Scientist: The target is spermidine N(1)-acetyltransferase from Piscirickettsia: MDIYIRGYESNDAEDLHRIFSQKSVYSNTFQLPTPSLDKIIAKYQQRLEHNNQYSFVAVDKQLDQVIGESTISIPDTLRRSHSASFGIIVDENYRGQGIGSLLTCHVIDFCFNWLGKIRIELEVYSQNQAAIALYEKHGFKIEGHCKNYALYQGKYTDGYLMAKLKED

The starting binder is a nanobody: QVQLQESGGGLVQAGGSLRLSCAASGSISSFYRMGWYRQAPGKEREFVAAIYRGDVIKYADSVKGRFTISRDNAKNTVYLQMNSLKPEDTAVYYCAVTDYLNVANPYWGQGTQVTVSS

Where do they meet?

Colleague: At a site combining the target's helical D12, E14, D15 and R18, a stretch from Q62 to V66, and loop residues N11, N93 and Y94. Numbering is sequential along each chain, with no antibody scheme. Every structure and binding outcome here is a model's prediction, not a measurement.

Scientist: Each round tests one swap on the parent, the best design so far. Does Y to A at position 52, in CDR2, outperform the starting design?

Colleague: No, it is predicted to underperform badly. The tyrosine lies against the target's E14 and D15 and hydrogen-bonds to D15. With alanine, the model cannot place the binder reliably, suggesting that the ring, its hydroxyl or both help anchor it.

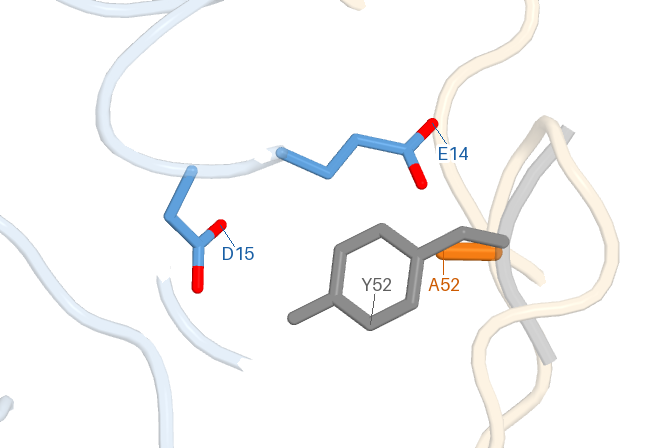
Y to A at position 52 near target E14 and D15, with the old side chain gray, the new one orange and target residues blue. In every panel, a dashed line is a polar contact in that particular model; the text goes by what most predictions agree on, which may be fewer bonds.

Scientist: Is the binder worse after R to I at position 33, in CDR1?

Colleague: Yes, it is predicted to bind worse. Arginine hydrogen-bonds to the target's Q65 and the backbone of L63 and D64. Isoleucine only rests against Q65, and binder V103 loses its backbone bond to Q65 too. This spot seems to need polar reach.

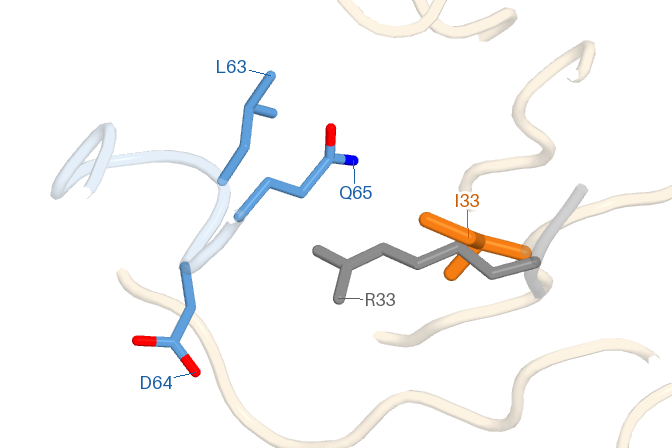
R to I at position 33, with target L63, D64 and Q65.

Scientist: What does K to E at position 58, in CDR2, do?

Colleague: It greatly weakens predicted binding. Lysine forms salt bridges with the target's D12 and D15, despite the positive R6 nearby. The glutamate variant has no dependable modelled arrangement, plausibly because those aspartates repel it.

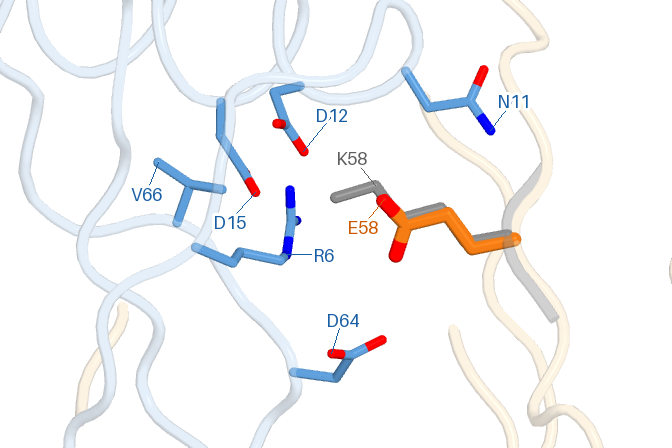
K to E at position 58, with target R6, N11, D12, D15, D64 and V66.

Scientist: Does P to F at position 106, in CDR3, improve binding?

Colleague: No, the prediction is far worse. Proline sits against the target's L63, as do framework residues Y37 and W108. Phenylalanine leaves the binder's placement uncertain. It may crowd that cluster, or the loop may need proline's rigidity.

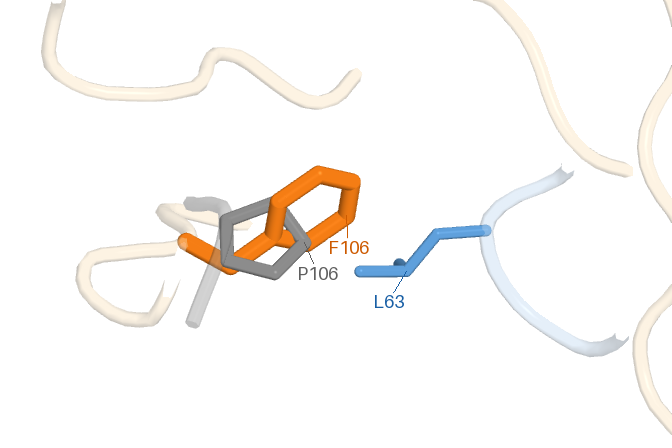
P to F at position 106, with target L63.

Scientist: Does V to L at position 103, also in CDR3, outperform the parent?

Colleague: No, it falls far behind in the prediction. Valine touches the target's R18 while its backbone hydrogen-bonds to Q65. With leucine, no convincing complex emerges. Both are hydrophobic, so I suspect size or branching matters here.

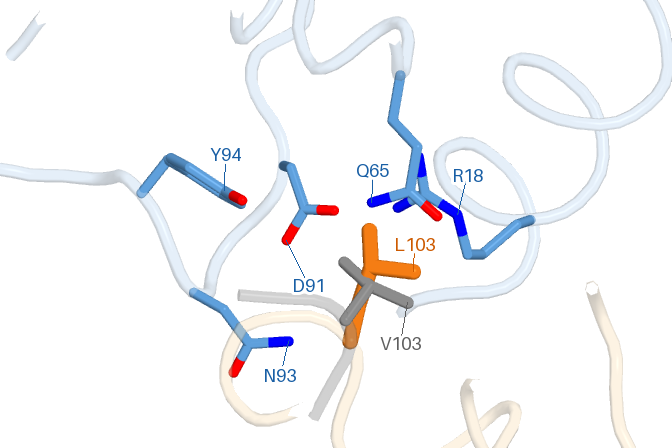
V to L at position 103, with target R18, Q65, D91, N93 and Y94.

Scientist: Is binding worse with Y to T at position 32, in CDR1?

Colleague: Yes, predicted binding drops. Tyrosine leans on the target's R18 and hydrogen-bonds to R18, D15 and the backbone of E14 and D15. Threonine, presumably too short, keeps no consistent contact. A new bond from binder T98 to target Q65 does not make up for it.

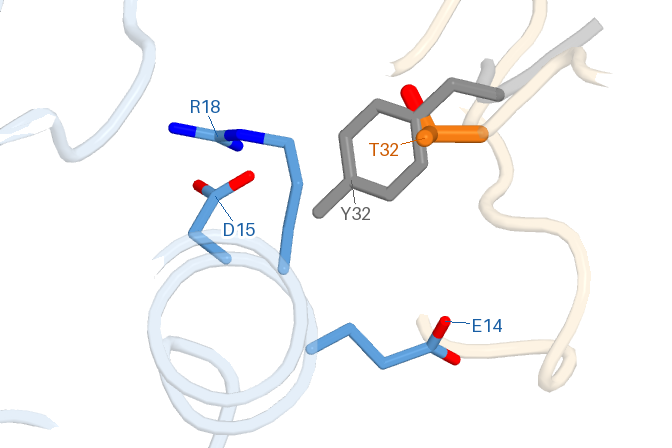
Y to T at position 32, with target E14, D15 and R18.

Scientist: What about I to N at position 57, in CDR2?

Colleague: Nothing notable; predicted binding holds steady. Either side chain only grazes the target's N11, so going from hydrophobic to polar probably matters little here.

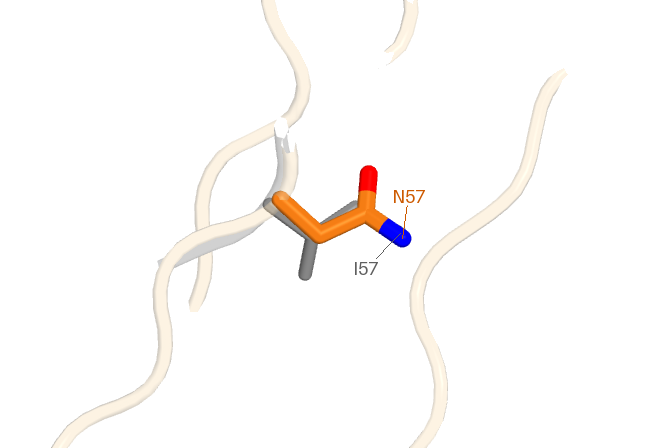
I to N at position 57, with no target residue close enough to draw.

Scientist: Does R to K at position 33 improve binding?

Colleague: No, it's predicted to be roughly neutral. Lysine keeps the hydrogen bond to the target's Q65 but not those to the L63 and D64 backbone. Binder Y52 also lets go of D15, and V56 of N11. Set beside isoleucine, this suggests a long, positive hydrogen-bond donor is enough.

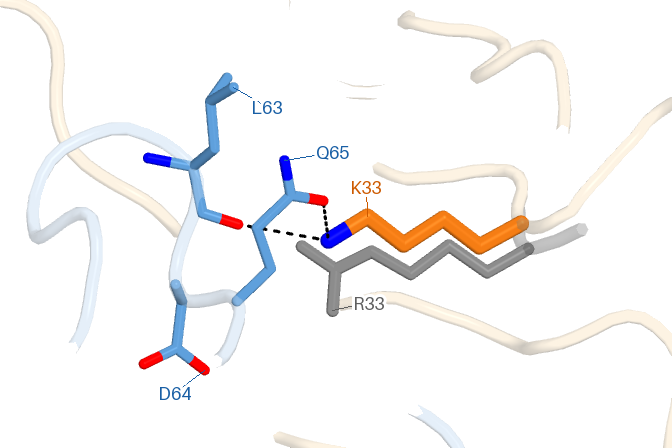
R to K at position 33, with target L63, D64 and Q65.

Scientist: Does N to D at position 102, in CDR3, outperform the parent?

Colleague: Yes, it is predicted to, and this variant becomes the parent. Both residues merely brush the target's N93. Elsewhere, binder V103 trades its backbone bond to Q65 for nonbonded contact, Y32 loses its bond to R18, and R33 lies less snugly against Q65. These contacts don't explain the gain.

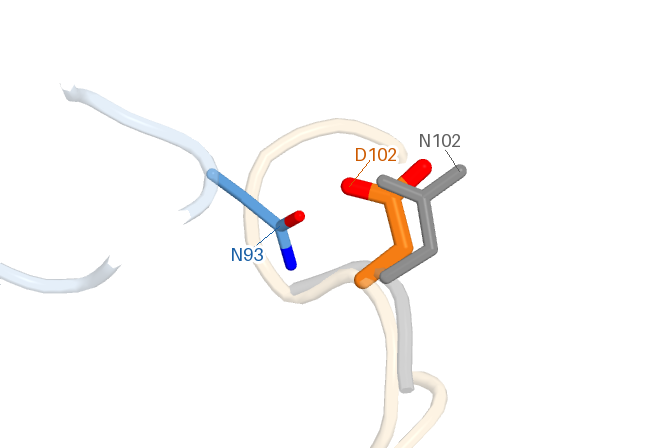
N to D at position 102, with target N93.

Scientist: Is the binder worse after I to W at position 57?

Colleague: Yes, in the model it binds worse. Where isoleucine hardly reaches the target's N11, tryptophan hydrogen-bonds with it. Binder R33 and K58 gain salt bridges to D15 and D64 respectively, and V103 regains its bond to Q65. But R33 gives up its bonds to L63, D64 and Q65. The bulky ring may shift the interface at a cost the new contacts cannot repay.

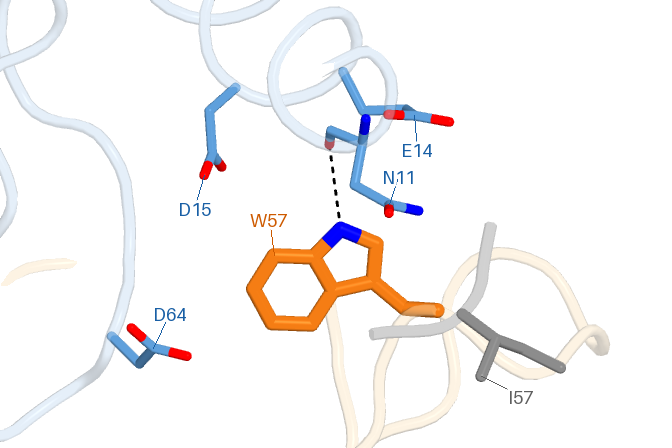
I to W at position 57, with target N11, E14, D15 and D64.

Scientist: What does T to M at position 98, in CDR3, do?

Colleague: It strengthens predicted binding, so the parent now carries M98 and D102. Threonine makes no lasting contact, whereas methionine reaches the target's L63 and Q65, and the backbone of binder G54 gains a hydrogen bond to E14. The longer, nonpolar side chain probably fills unused space.

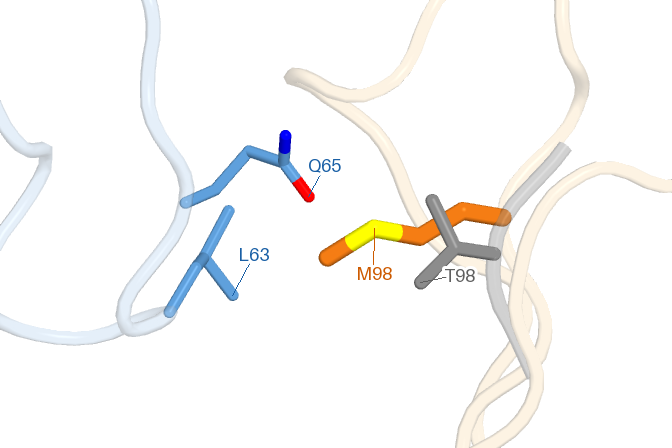
T to M at position 98, with target L63 and Q65.

Scientist: Does R to N at position 33 improve binding?

Colleague: No, it makes predicted binding far worse. Arginine's bonds to the target's L63, D64 and Q65 give way to a glancing touch on Q65. Binder Y52 loses D15, and G54 its bond to E14. Polarity alone seems insufficient: asparagine lacks the length and charge that arginine and lysine share.

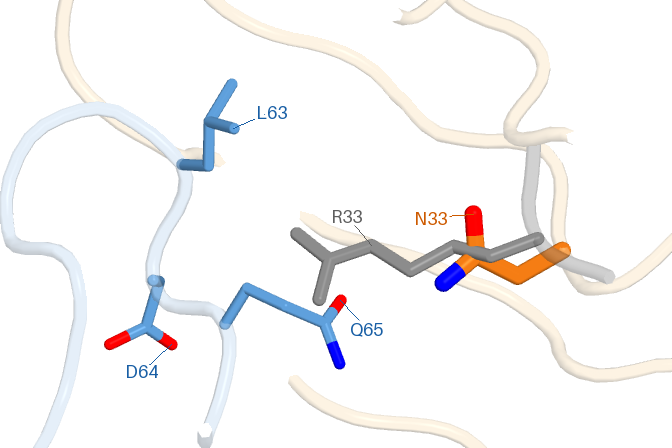
R to N at position 33, with target L63, D64 and Q65.

Scientist: Does Y to F at position 32 outperform the parent?

Colleague: No, they are predicted to perform alike. Phenylalanine gives up tyrosine's hydrogen bonds to the target's E14 and D15 but lies along E14, D15 and R18. Since threonine does worse, the ring appears to matter more than the hydroxyl.

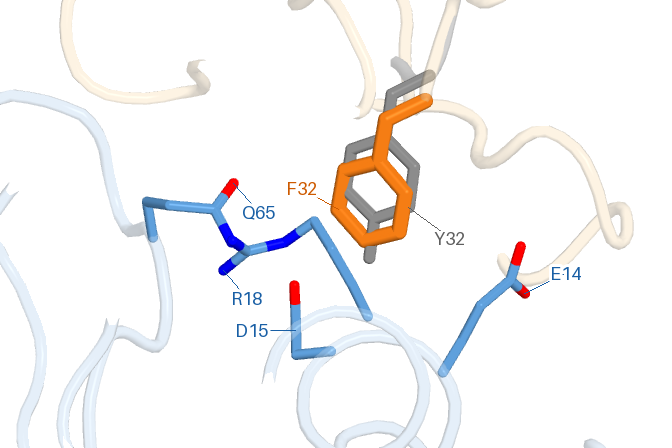
Y to F at position 32, with target E14, D15, R18 and Q65.

Scientist: Is binding worse after M to L at position 98?

Colleague: No, it is expected to be about the same, and methionine stays. Leucine keeps contact with the target's Q65 but loses L63. So a sizeable nonpolar side chain against Q65 may be sufficient.

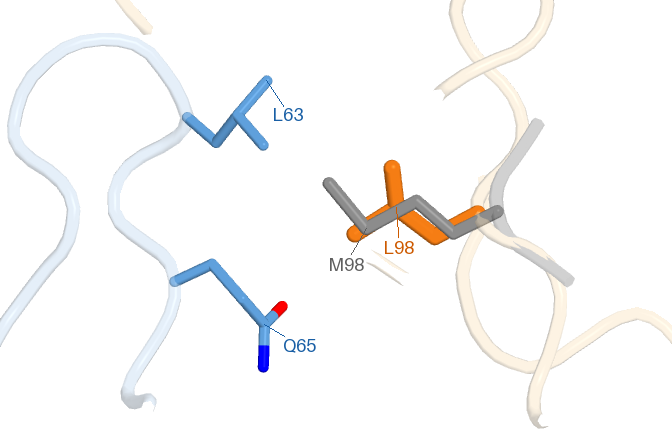
M to L at position 98, with target L63 and Q65.

Scientist: What does V to T at position 56, in CDR2, do?

Colleague: It strengthens modelled binding, and T56 joins the parent. In the outgoing parent, valine touches only the target's N11. Threonine keeps that contact and also meets E14, hydrogen-bonding through both side chain and backbone. Binder Y100 gains a bond to S21 as well. Threonine has nearly valine's shape, and its hydroxyl plausibly suits the neighbouring glutamate.

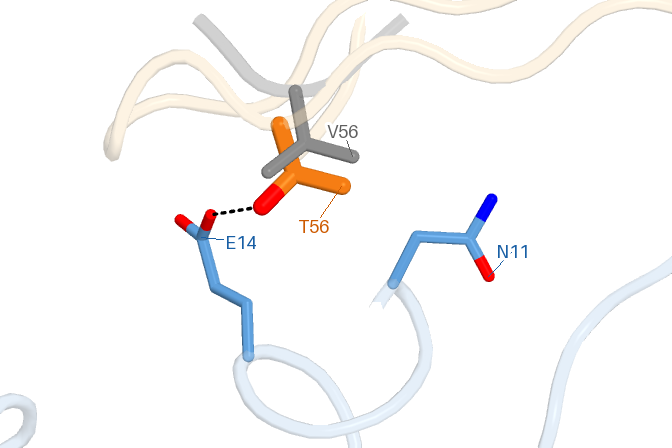
V to T at position 56, with target N11 and E14.

Scientist: Does Y to N at position 100, in CDR3, improve binding?

Colleague: No, the prediction is roughly neutral, so tyrosine stays. Asparagine still rests against the target's R18 but loses the bond to S21, and binder M98 slips off Q65. Neither the ring nor the S21 bond looks essential, and in this setting even M98's contact with Q65 seems dispensable.

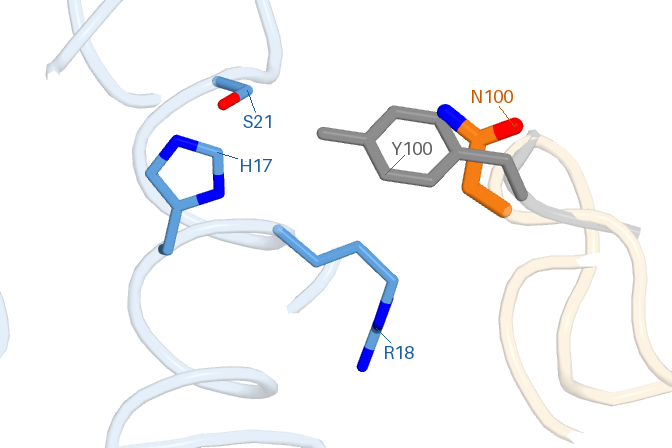
Y to N at position 100, with target H17, R18 and S21.

Scientist: Which design is best overall?

Colleague: The one with N to D at position 102, T to M at position 98 and V to T at position 56. It is predicted to bind far better than the start, with a confidently modelled interface. Its sequence is: QVQLQESGGGLVQAGGSLRLSCAASGSISSFYRMGWYRQAPGKEREFVAAIYRGDTIKYADSVKGRFTISRDNAKNTVYLQMNSLKPEDTAVYYCAVMDYLDVANPYWGQGTQVTVSS

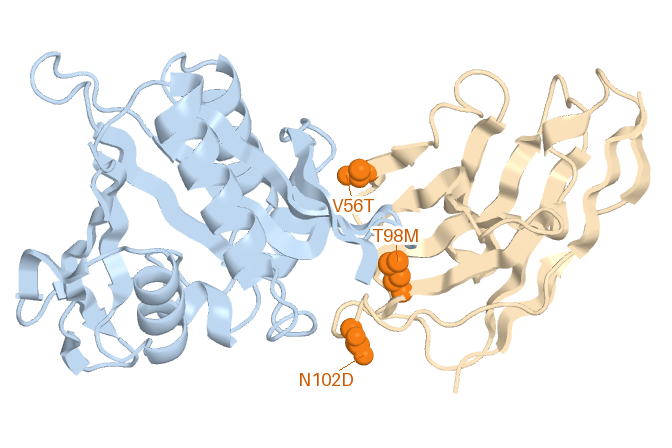
The whole final complex, with the target pale blue, the binder pale orange and side chains that differ from the start as orange spheres.

Scientist: So what does this target want from a binder?

Colleague: Facing its acidic D12, E14 and D15, the predictions favor lysine at binder position 58, tyrosine at 52, threonine at 56 and an aromatic ring at 32. Facing its L63 to Q65 stretch, they favor a long, positive side chain at 33, methionine or leucine at 98, valine at 103 and proline at 106. Aspartate is preferred to asparagine at 102, for unclear reasons, while 57 and 100 tolerate asparagine.

They argue against a negative charge at 58, the shorter side chains tried at 32, 33 and 52, and the added bulk tried at 57, 103 and 106.